Design review: a two-helix minibinder against a DUF5344 family protein

The target is a DUF5344 family protein from Pseudoflavonifractor, and the site to be covered is mostly helical. Its chemical problem is one of mixture: oily side chains form the middle of the surface, while lysines, glutamates and aspartates sit among and around them. A binder has to bury the oily part without stranding its own charges there, and has to meet the target's charges with suitable partners. The starting binder attempts this with two helices joined by a loop, followed by a loose, proline-rich tail.

Target sequence: MEKINVNIAALEGKIEKLMALQTECSGIEVTANTLQGSGMSIQVIHAIDDEYAQLKETMLTLLSNSIAFFQNVKSSLVEADDNAANQLN

Starting binder sequence: MNLAALEAVLEKVKKIIKPSNFGPEDLEEVKKLLKISEEMMRIARQAMKEIDEIRKEISGSDLPPPPPQ

The two are predicted to dock like this:
């Protein structure tokens, strides 16, 4: 039998923090610049710029998936809490 | 890839972009790349903290998560 003791308001607050982090991540400007060679090949610097753009996109996807997953968990907890309250009446 | 694996990749890339490995003409781009790495690592660490705290809260409940779509 299931027991629902999760603090829904605290869960919502943590989801909001994840959404704020997602907004911070989306604001990171990763720009590919043309560099003139010196002590490091321009190819390596361009590869790093590409890697950072891919990592930013991956991080945004992970945050989005986590936020959506936890919002669904929150919704399920609210539904279960409403059902339990009805049965106690 | 999870956020911990992403952080590990950023740490490896950060070793490649050390300022001591570049000439003076590249230093401004290197500083920019280091700042971006630090910002992404901070965000990943904070996100992992919040996710871990949510997981612990949910572990006190047997409510199954909804399936992803």
């Amino acid at each position: 039998m299931e027991k629902i003791n999760v603090n829904i308001a605290a869960l919502e607050g943590k989801i909001e923090k994840l959404m704020a982090l997602q907004t911070e991540c989306s604001g990171i400007e990763v720009t590919a610049n043309t560099l003139q060679g010196s002590g490091m090949s321009i190819q390596v610097i361009h590869a790093i710029d590409d890697e950072y753009a891919q990592l930013k996109e991956t991080m945004l996807t992970l945050l989005s998936n986590s936020i959506a997953f936890f919002q669904n968990v929150k919704s399920s907890l609210v539904e279960a809490d409403d059902n339990a309250a009805n049965q106690l009446n | 890839m999870n956020l911990a694996a992403l952080e590990a990749v950023l740490e490896k890339v950060k070793k490649i972009i050390k300022p001591s490995n570049f000439g003076p003409e590249d230093l401004e781009e290197v500083k920019k790349l280091l700042k971006i790495s630090e910002e992404m690592m901070r965000i990943a660490r904070q996100a992992m903290k919040e996710i871990d705290e949510i997981r612990k809260e949910i572990s006190g409940s047997d409510l199954p998560p909804p399936p992803p779509q």

On the target, the oily surface includes Leu18, Leu21, Ile45, Ile48, Tyr52, Leu55, Met59 and Phe70, with Lys14, Lys17, Glu24, Asp49 and Lys56 close by. All structures and outcomes here are computed, not measured, so real binding may differ from what the models predict. Each candidate below changes the working design, which at first is the starting binder.

The first candidate is p.Val13Phe/p.Phe22Tyr/p.Met40Lys. In the working design, binder Val13 lies against target Ile48 and Tyr52, Phe22 against Ile45, and Met40 against Tyr52, Lys56 and Met59. Predicted affinity decreases sharply, and the working design stands. The model finds no dependable placement for this candidate, so there are no new contacts to read. A lysine at 40 would bring positive charge towards target Lys56, which may contribute, but the three edits are not separated.

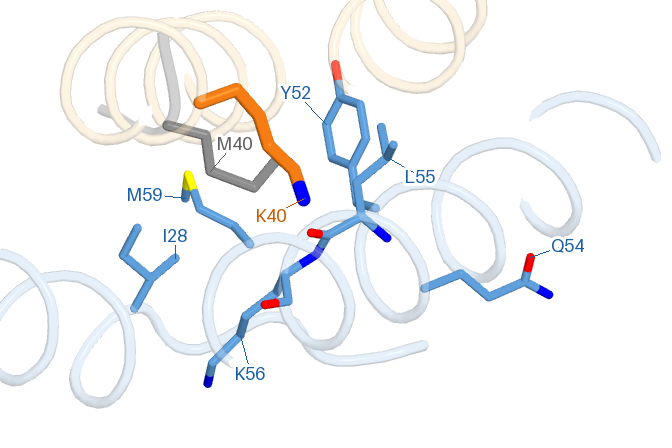
The binder edit p.Met40Lys laid onto the earlier design's pose, with the old side chain gray, the new one orange, and target Ile28, Tyr52, Gln54, Leu55, Lys56 and Met59 blue. These views use one predicted model apiece and draw its polar contacts as dashes; the text counts only contacts that most of the models share.

Next comes p.Ile17Asn/p.Phe22Val/p.Ile43Val. Binder Ile17 touches target Ile48, Phe22 touches Ile45, and Ile43 fills a pocket formed by Leu21, Glu24, Cys25 and Met59. This combination is expected to reduce affinity, and it is set aside. Asn17 only grazes Tyr52, Val22 moves to Ser41, and Val43 keeps only Glu24 of its former neighbors. The likely reason is lost oily contact, since all three new side chains are smaller or more polar.

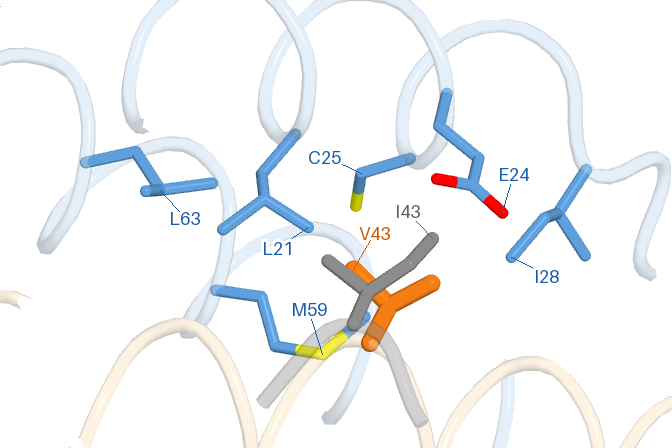
The binder edit p.Ile43Val beside target Leu21, Glu24, Cys25, Ile28, Met59 and Leu63.

The candidate p.Phe22Leu/p.Glu39Ala/p.Gln46Glu again alters the loop, where Phe22 meets target Ile45. Glu39 has slight contact with Ile28, and Gln46 rests against Leu21. Predicted affinity decreases, leaving the working design unchanged. Glu46 does gain a salt bridge with target Lys17 while keeping Leu21, but Leu22 loses Ile45 and merely brushes Ser41. One favorable charge pair evidently does not offset the rest of the combination; the smaller side chain at 22 may be part of the cost.

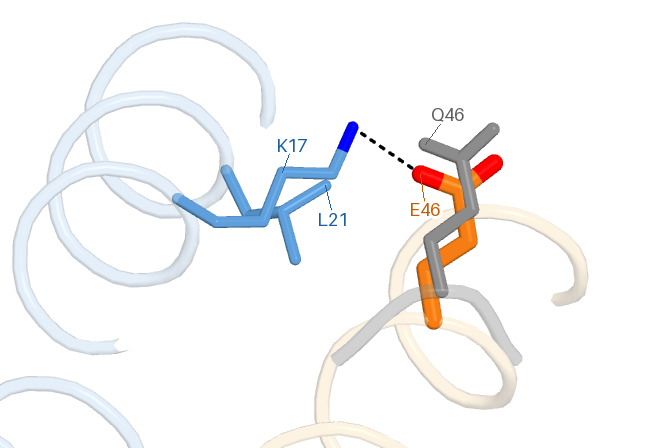
The binder edit p.Gln46Glu beside target Lys17 and Leu21.

In p.Met40Leu/p.Ala47Ser/p.Asp62Gly, Met40 starts against target Tyr52, Lys56 and Met59. Ala47 sits lightly by Leu18, Leu21 and Leu63, and Asp62 lies near Met1 and Glu2. The set is expected to reduce affinity and is not carried forward. The binder shifts in its predicted pose: Leu40 reaches Ile28, Tyr52, Leu55 and Met59, Ser47 stays where Ala47 was, and Gly62 has no steady contact. Leu40 is well placed, so the contacts at that position do not explain the loss.

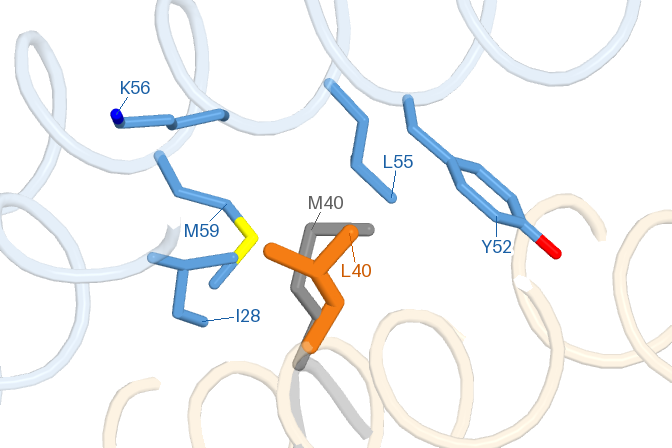
The binder edit p.Met40Leu beside target Ile28, Tyr52, Leu55, Lys56 and Met59.

The candidate p.Leu33Lys/p.Ala44Phe/p.Glu53Trp works along the second helix. Leu33 lies against target Ile48 and Tyr52, and its backbone hydrogen bonds to Tyr52. Ala44 grazes Met59, and Glu53 forms a salt bridge with Lys14. Predicted affinity is essentially unchanged, so the working design is kept. Lys33 retains its earlier contacts and adds a salt bridge with Asp49; Phe44 reaches Met59 and Leu62; Trp53 covers Ala10 and Lys14. These gains may be balanced by the lost Glu53–Lys14 charge pair and by weaker contacts from Leu3 and Leu6.

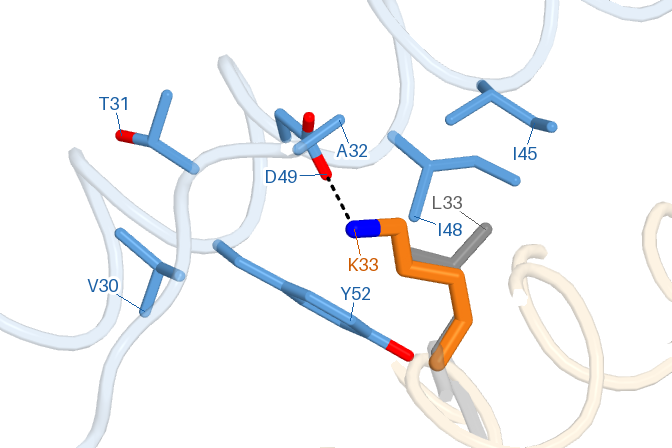
The binder edit p.Leu33Lys beside target Val30, Thr31, Ala32, Ile45, Ile48, Asp49 and Tyr52.

With p.Leu10Met/p.Gly60Gln/p.Leu63Lys, the first helix and the tail change together. Leu10 rests on target Tyr52 and Leu55, Gly60 is near Lys3, and Leu63 touches Leu77. This candidate is expected to reduce affinity, and the working design remains. Met10 keeps only a faint contact with Leu55, Gln60 has no steady partner, and Lys63 lies near Lys3 and Ile4. The weakened oily contact at 10 is a plausible cause, and placing Lys63 near a target lysine offers no charge match.

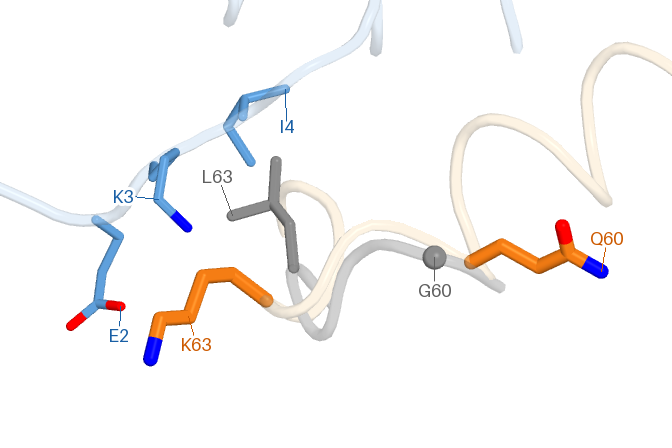
The binder edits p.Leu63Lys and p.Gly60Gln, with the old binder laid onto the new pose, beside target Glu2, Lys3 and Ile4.

The candidate p.Glu39Phe/p.Met40Trp/p.Ile43Lys puts two aromatic residues and a charge into helix 2. Glu39 scarcely meets target Ile28, Met40 lies on Tyr52, Lys56 and Met59, and Ile43 sits among Leu21, Glu24, Cys25 and Met59. Predicted affinity falls heavily, and the edits are dropped. Phe39 covers Ile28, and Trp40 spreads over Cys25, Ile28, Leu55, Lys56 and Met59. Lys43 pairs with Glu24, but binder Arg42 gives up its own salt bridge there. Lys43 may thus largely replace an existing charge pair while losing oily contact with Met59.

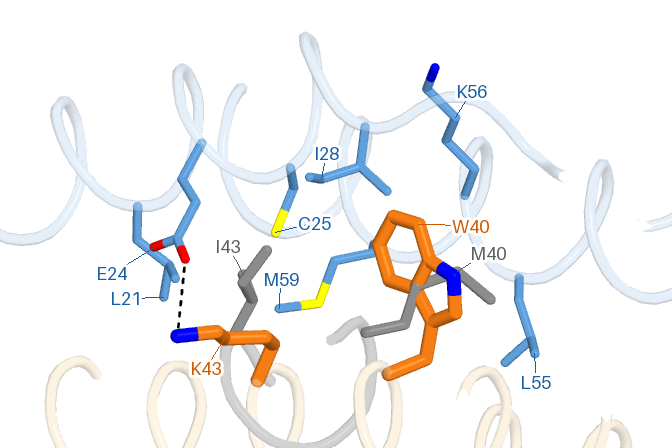
The binder edits p.Met40Trp and p.Ile43Lys beside target Leu21, Glu24, Cys25, Ile28, Leu55, Lys56 and Met59.

For p.Ile43Asn/p.Ile51Lys/p.Ile58Phe, all three starting residues are oily. Ile43 meets target Leu21, Glu24, Cys25 and Met59; Ile51 meets Leu18, Ser66 and Phe70; Ile58 meets Phe70 and Val73. Predicted affinity decreases greatly, so the working design stands. The binder takes a different pose, in which Asn43 and Phe58 lack steady contacts and Lys51 pairs with Asp49 beside Ile48. Polar side chains at 43 and 51 probably suit the original oily site poorly, though their separate costs are unknown.

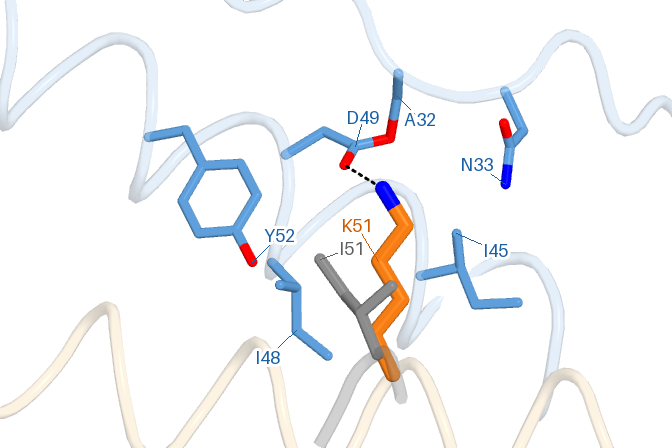
The binder edit p.Ile51Lys, with the old binder laid onto the new pose, beside target Ala32, Asn33, Ile45, Ile48, Asp49 and Tyr52.

The candidate p.Asn2Ile/p.Ala47Leu/p.Gly60Ala adds bulk at three places. Asn2 only skims target Leu62, Ala47 sits lightly by Leu18, Leu21 and Leu63, and Gly60 is near Lys3. It is expected to reduce affinity and is not adopted. Ile2 now lies on Leu55, Thr58 and Met59, and Leu47 on Leu62 and Leu63, while Ala60 changes little. Binder Met1, Leu3 and Leu6 lose contacts in return, so the added bulk may displace side chains that already fit.

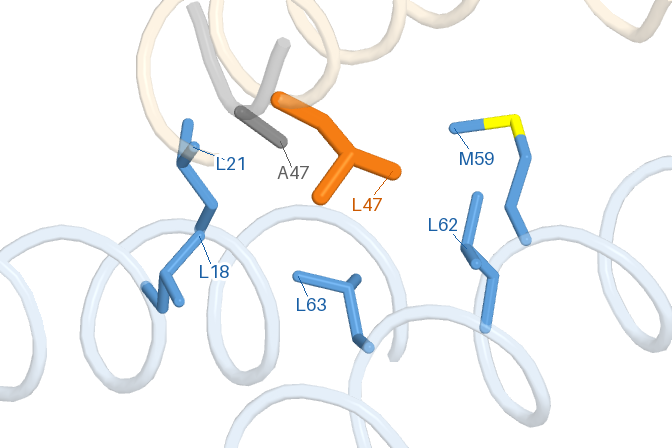
The binder edit p.Ala47Leu beside target Leu18, Leu21, Met59, Leu62 and Leu63.

In p.Leu10Ile/p.Asp26Glu/p.Ile43Phe, Leu10 begins against target Tyr52 and Leu55, Asp26 against Ile45, and Ile43 against Leu21, Glu24, Cys25 and Met59. Predicted affinity drops steeply, and the working design is retained. The model gives no reliable pose, so the new contacts cannot be judged. Phe43 is larger than the isoleucine it replaces and may not fit the same space, but the other two edits could also matter.

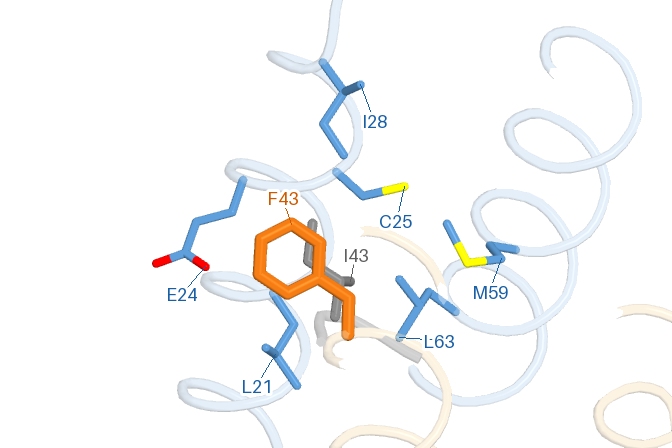
The binder edit p.Ile43Phe beside target Leu21, Glu24, Cys25, Ile28, Met59 and Leu63.

The candidate p.Leu10Ile/p.Phe22Met/p.Glu25Tyr returns to two of these positions. Leu10 contacts target Tyr52 and Leu55, Phe22 contacts Ile45, and Glu25 lies near Gly37 and Ser38. Predicted affinity decreases, and nothing is carried forward. The pose shifts; Ile10 has no steady contact, Met22 only skims Ser41, and Tyr25 comes faintly near Leu35. The reduced oily contact at 10 and 22 is the likeliest reason.

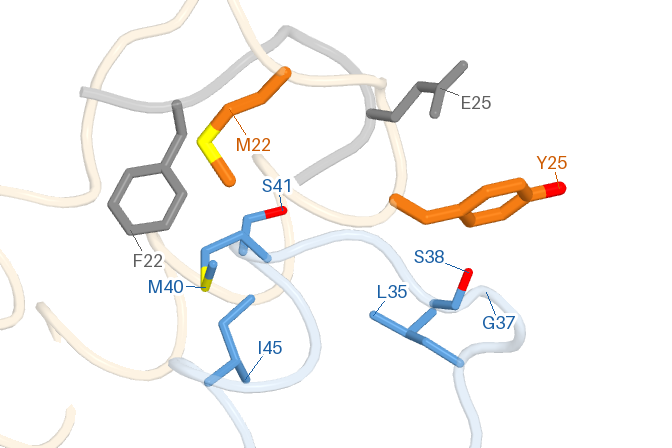
The binder edits p.Glu25Tyr and p.Phe22Met beside target Leu35, Gly37, Ser38, Met40, Ser41 and Ile45.

With p.Asp26Pro/p.Ile36Leu/p.Met40Gln, Asp26 starts on target Ile45, Ile36 on Ile28, Val30 and Tyr52, and Met40 on Tyr52, Lys56 and Met59. The combination is expected to reduce affinity, leaving the working design in place. Pro26 touches Leu35, Ser41 and Ile45; Leu36 loses Val30; Gln40 meets Leu55, Lys56 and Met59. Contacts at the edited sites are largely kept, so a polar glutamine in oily surroundings is only a tentative explanation.

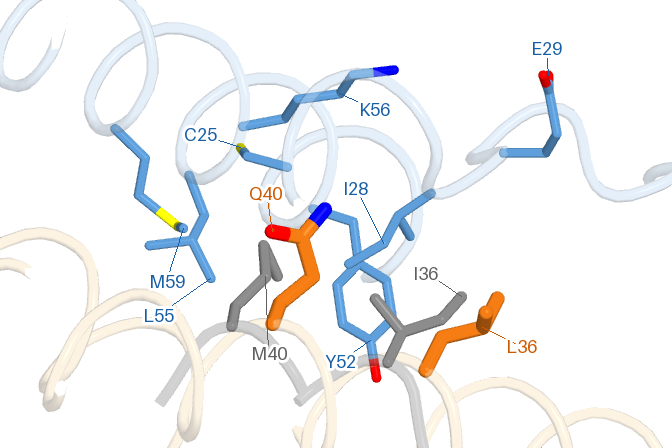
The binder edits p.Met40Gln and p.Ile36Leu beside target Cys25, Ile28, Glu29, Tyr52, Leu55, Lys56 and Met59.

The candidate p.Ser61Lys/p.Asp62Gly/p.Leu63Val is confined to the tail. Ser61 is near target Ile4 and Val6, Asp62 near Met1 and Glu2, and Leu63 against Leu77. Predicted affinity holds about level, so the working design is unchanged. Although the pose differs, Lys61 forms a salt bridge with Asp81 and touches Ala84, Val63 also meets Ala84, and Gly62 has no steady contact. The new charge pair may compensate for contacts lost elsewhere.

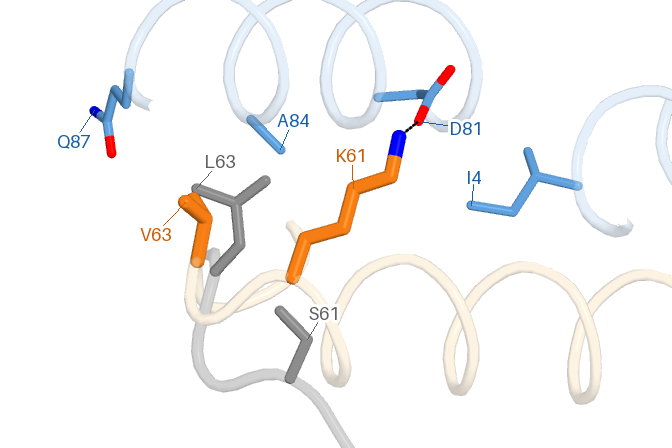
The binder edits p.Ser61Lys and p.Leu63Val, with the old binder laid onto the new pose, beside target Ile4, Asp81, Ala84 and Gln87.

In p.Val9Ile/p.Asn21Tyr/p.Glu29Gln, Val9 lies against target Leu55 and Asn21 has no steady contact. Glu29 hydrogen bonds with Asn33 and touches Leu35 and Ile45, but its negative charge is close to that of Asp49. Predicted affinity decreases, and the candidate is rejected. Ile9 keeps Leu55, Tyr21 grazes Ser41, and Gln29 retains Leu35 and Ile45 but not the hydrogen bond. Losing that bond may outweigh the relief of charge repulsion, if position 29 is responsible at all.

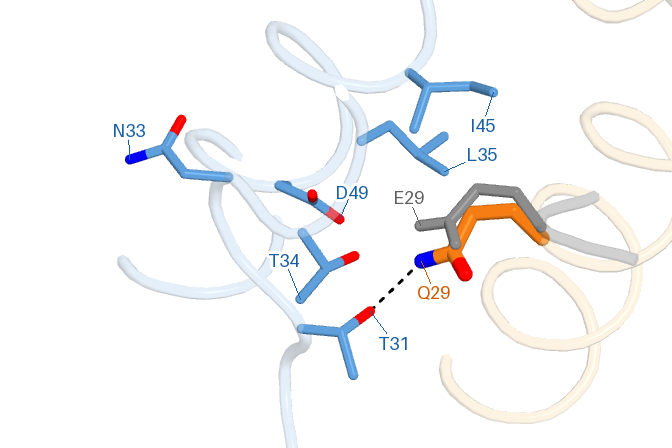
The binder edit p.Glu29Gln beside target Thr31, Asn33, Thr34, Leu35, Ile45 and Asp49.

The candidate p.Lys12Tyr/p.Glu50Ile/p.Pro64Leu changes both helices and the tail. Lys12 and Pro64 have no steady target contact, while Glu50 forms a salt bridge with target Lys14 and lies against Lys17 and Leu18. Predicted affinity increases, and all three edits enter the working design. Ile50 covers Lys14, Lys17 and Leu18, Leu64 reaches Val73, and Tyr12 still has no steady contact. Oily contact from Ile50 and Leu64 may outweigh the lost charge pair, but the individual contributions are unresolved.

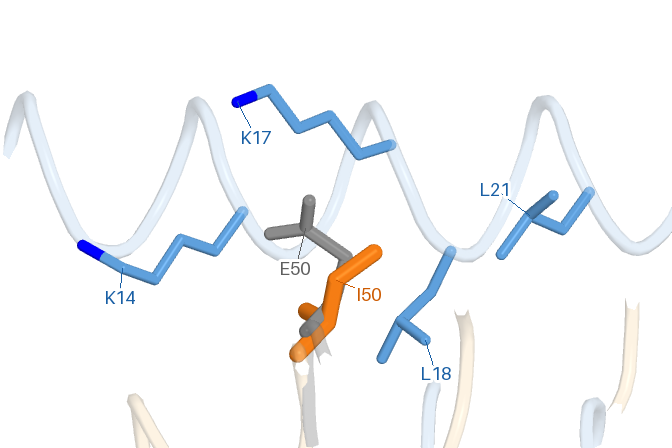
The binder edit p.Glu50Ile beside target Lys14, Lys17, Leu18 and Leu21.

On this updated design, p.Leu33Phe/p.Ile50Lys/p.Ile51Phe alters three positions in helix 2. Leu33 lies on target Ile48 and Tyr52, Ile50 on Lys14, Lys17 and Leu18, and Ile51 on Leu18, Ser66 and Phe70. Predicted affinity decreases severely, so the working design keeps its previous residues. Phe33 meets Ile45, Asp49 and Tyr52, while Lys50 and Phe51 retain the neighbors of the residues they replace. Lys50 would place positive charge beside two target lysines, a likely source of repulsion.

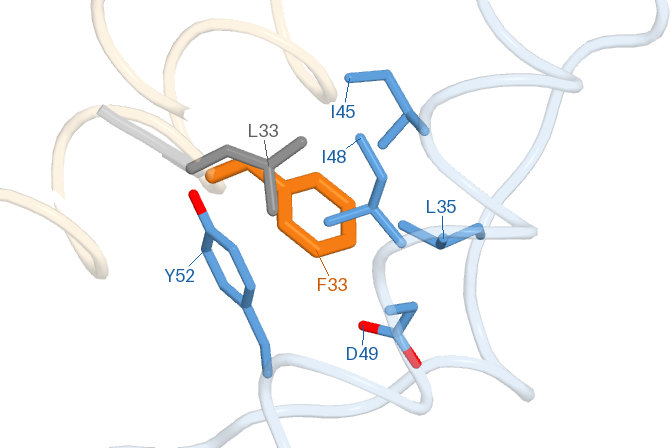
The binder edit p.Leu33Phe beside target Leu35, Ile45, Ile48, Asp49 and Tyr52.

The candidate p.Ser20Ile/p.Asp26Asn/p.Met40Leu spans the loop and helix 2. Ser20 has no steady target contact, Asp26 hydrogen bonds with target Ser41 and touches Ile45, and Met40 meets Tyr52, Lys56 and Met59. Predicted affinity increases, and the three edits join the working design. Ile20 comes lightly against Val44, Asn26 keeps Ile45 without the hydrogen bond, and Leu40 contacts Ile28, Lys56 and Met59. The added oily contact may help, though no single edit can be credited.

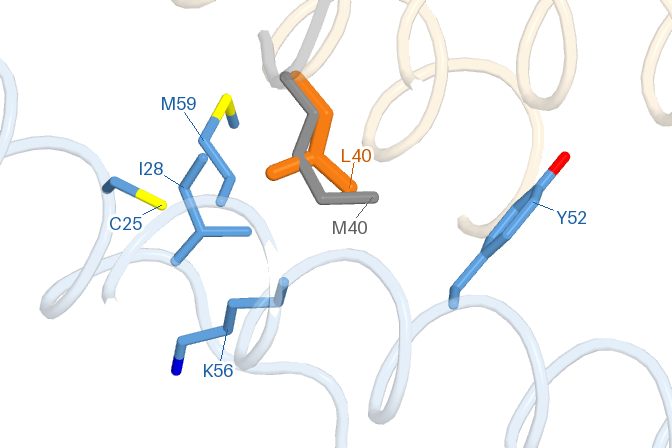
The binder edit p.Met40Leu beside target Cys25, Ile28, Tyr52, Lys56 and Met59.

Finally, p.Asn2Leu/p.Ile58Leu/p.Ser61Lys changes the two ends of the binder. Asn2 skims target Leu62, Ile58 lies lightly near Val6 and Val73, and Ser61 has no steady contact. Predicted affinity decreases drastically, and the edits are discarded. Leu2 settles on Leu62, Leu58 on Val73, and Lys61 on Asn7, but binder Leu3 and Leu6 lose contacts with Met59, Leu62 and Thr58. That disturbance may contribute, yet the contacts do not account for so large a drop.

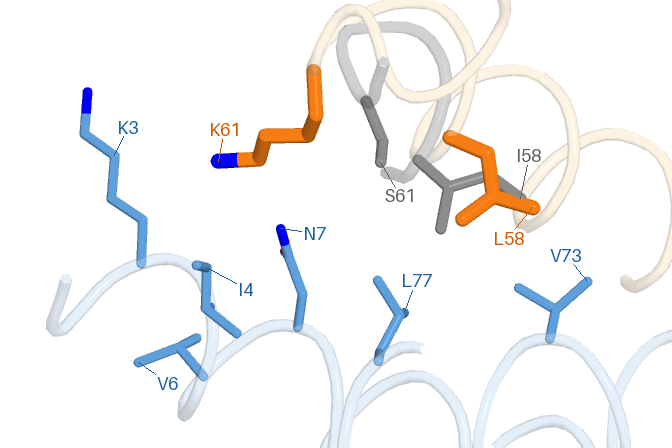
The binder edits p.Ile58Leu and p.Ser61Lys beside target Lys3, Ile4, Val6, Asn7, Val73 and Leu77.

The best design is therefore the one carrying p.Lys12Tyr/p.Ser20Ile/p.Asp26Asn/p.Met40Leu/p.Glu50Ile/p.Pro64Leu, and its predicted affinity is far higher than that of the starting binder.

Final binder sequence: MNLAALEAVLEYVKKIIKPINFGPENLEEVKKLLKISEELMRIARQAMKIIDEIRKEISGSDLLPPPPQ

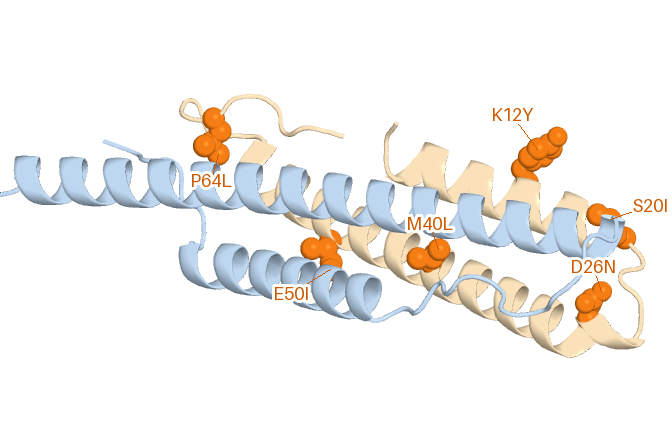
The whole final complex, with the target pale blue, the binder pale orange, and the side chains that differ from the start shown as orange spheres.

What this target wants, according to the predictions, is a continuous oily face across both binder helices. On helix 1, Leu3, Leu6, Val9, Leu10, Val13 and Ile17 line up along target Ile48, Tyr52, Leu55, Met59 and Leu62. On helix 2, Leu33, Ile36, Leu40, Ile43, Ile50, Ile51 and Ile54 continue it towards Leu18 and Phe70. Phe22 in the connecting loop covers Ser41, Val44 and Ile45.

The predictions favor keeping isoleucine at 43, where valine, lysine, asparagine and phenylalanine all appear in weaker candidates. They likewise favor Phe22 over tyrosine, valine, leucine or methionine, and Leu10 over methionine or isoleucine. Each of those edits came with others, so these are cautious preferences. Leucine at 40 appears in both a weaker and a stronger candidate, so its value may depend on its companions.

Charge needs equal care. Near target Lys14 and Lys17, an oily residue at 50 is favored and a lysine looks risky. Arg42 facing target Glu24, and Glu57 facing Lys14, form salt bridges in the final model and are sensible to keep, though neither was varied. A new charge pair is not enough by itself: those gained at 33, 43, 46 and 51 came in candidates that were no better than the working design. The main things to avoid are polar replacements within the oily face and added bulk that displaces side chains already in place.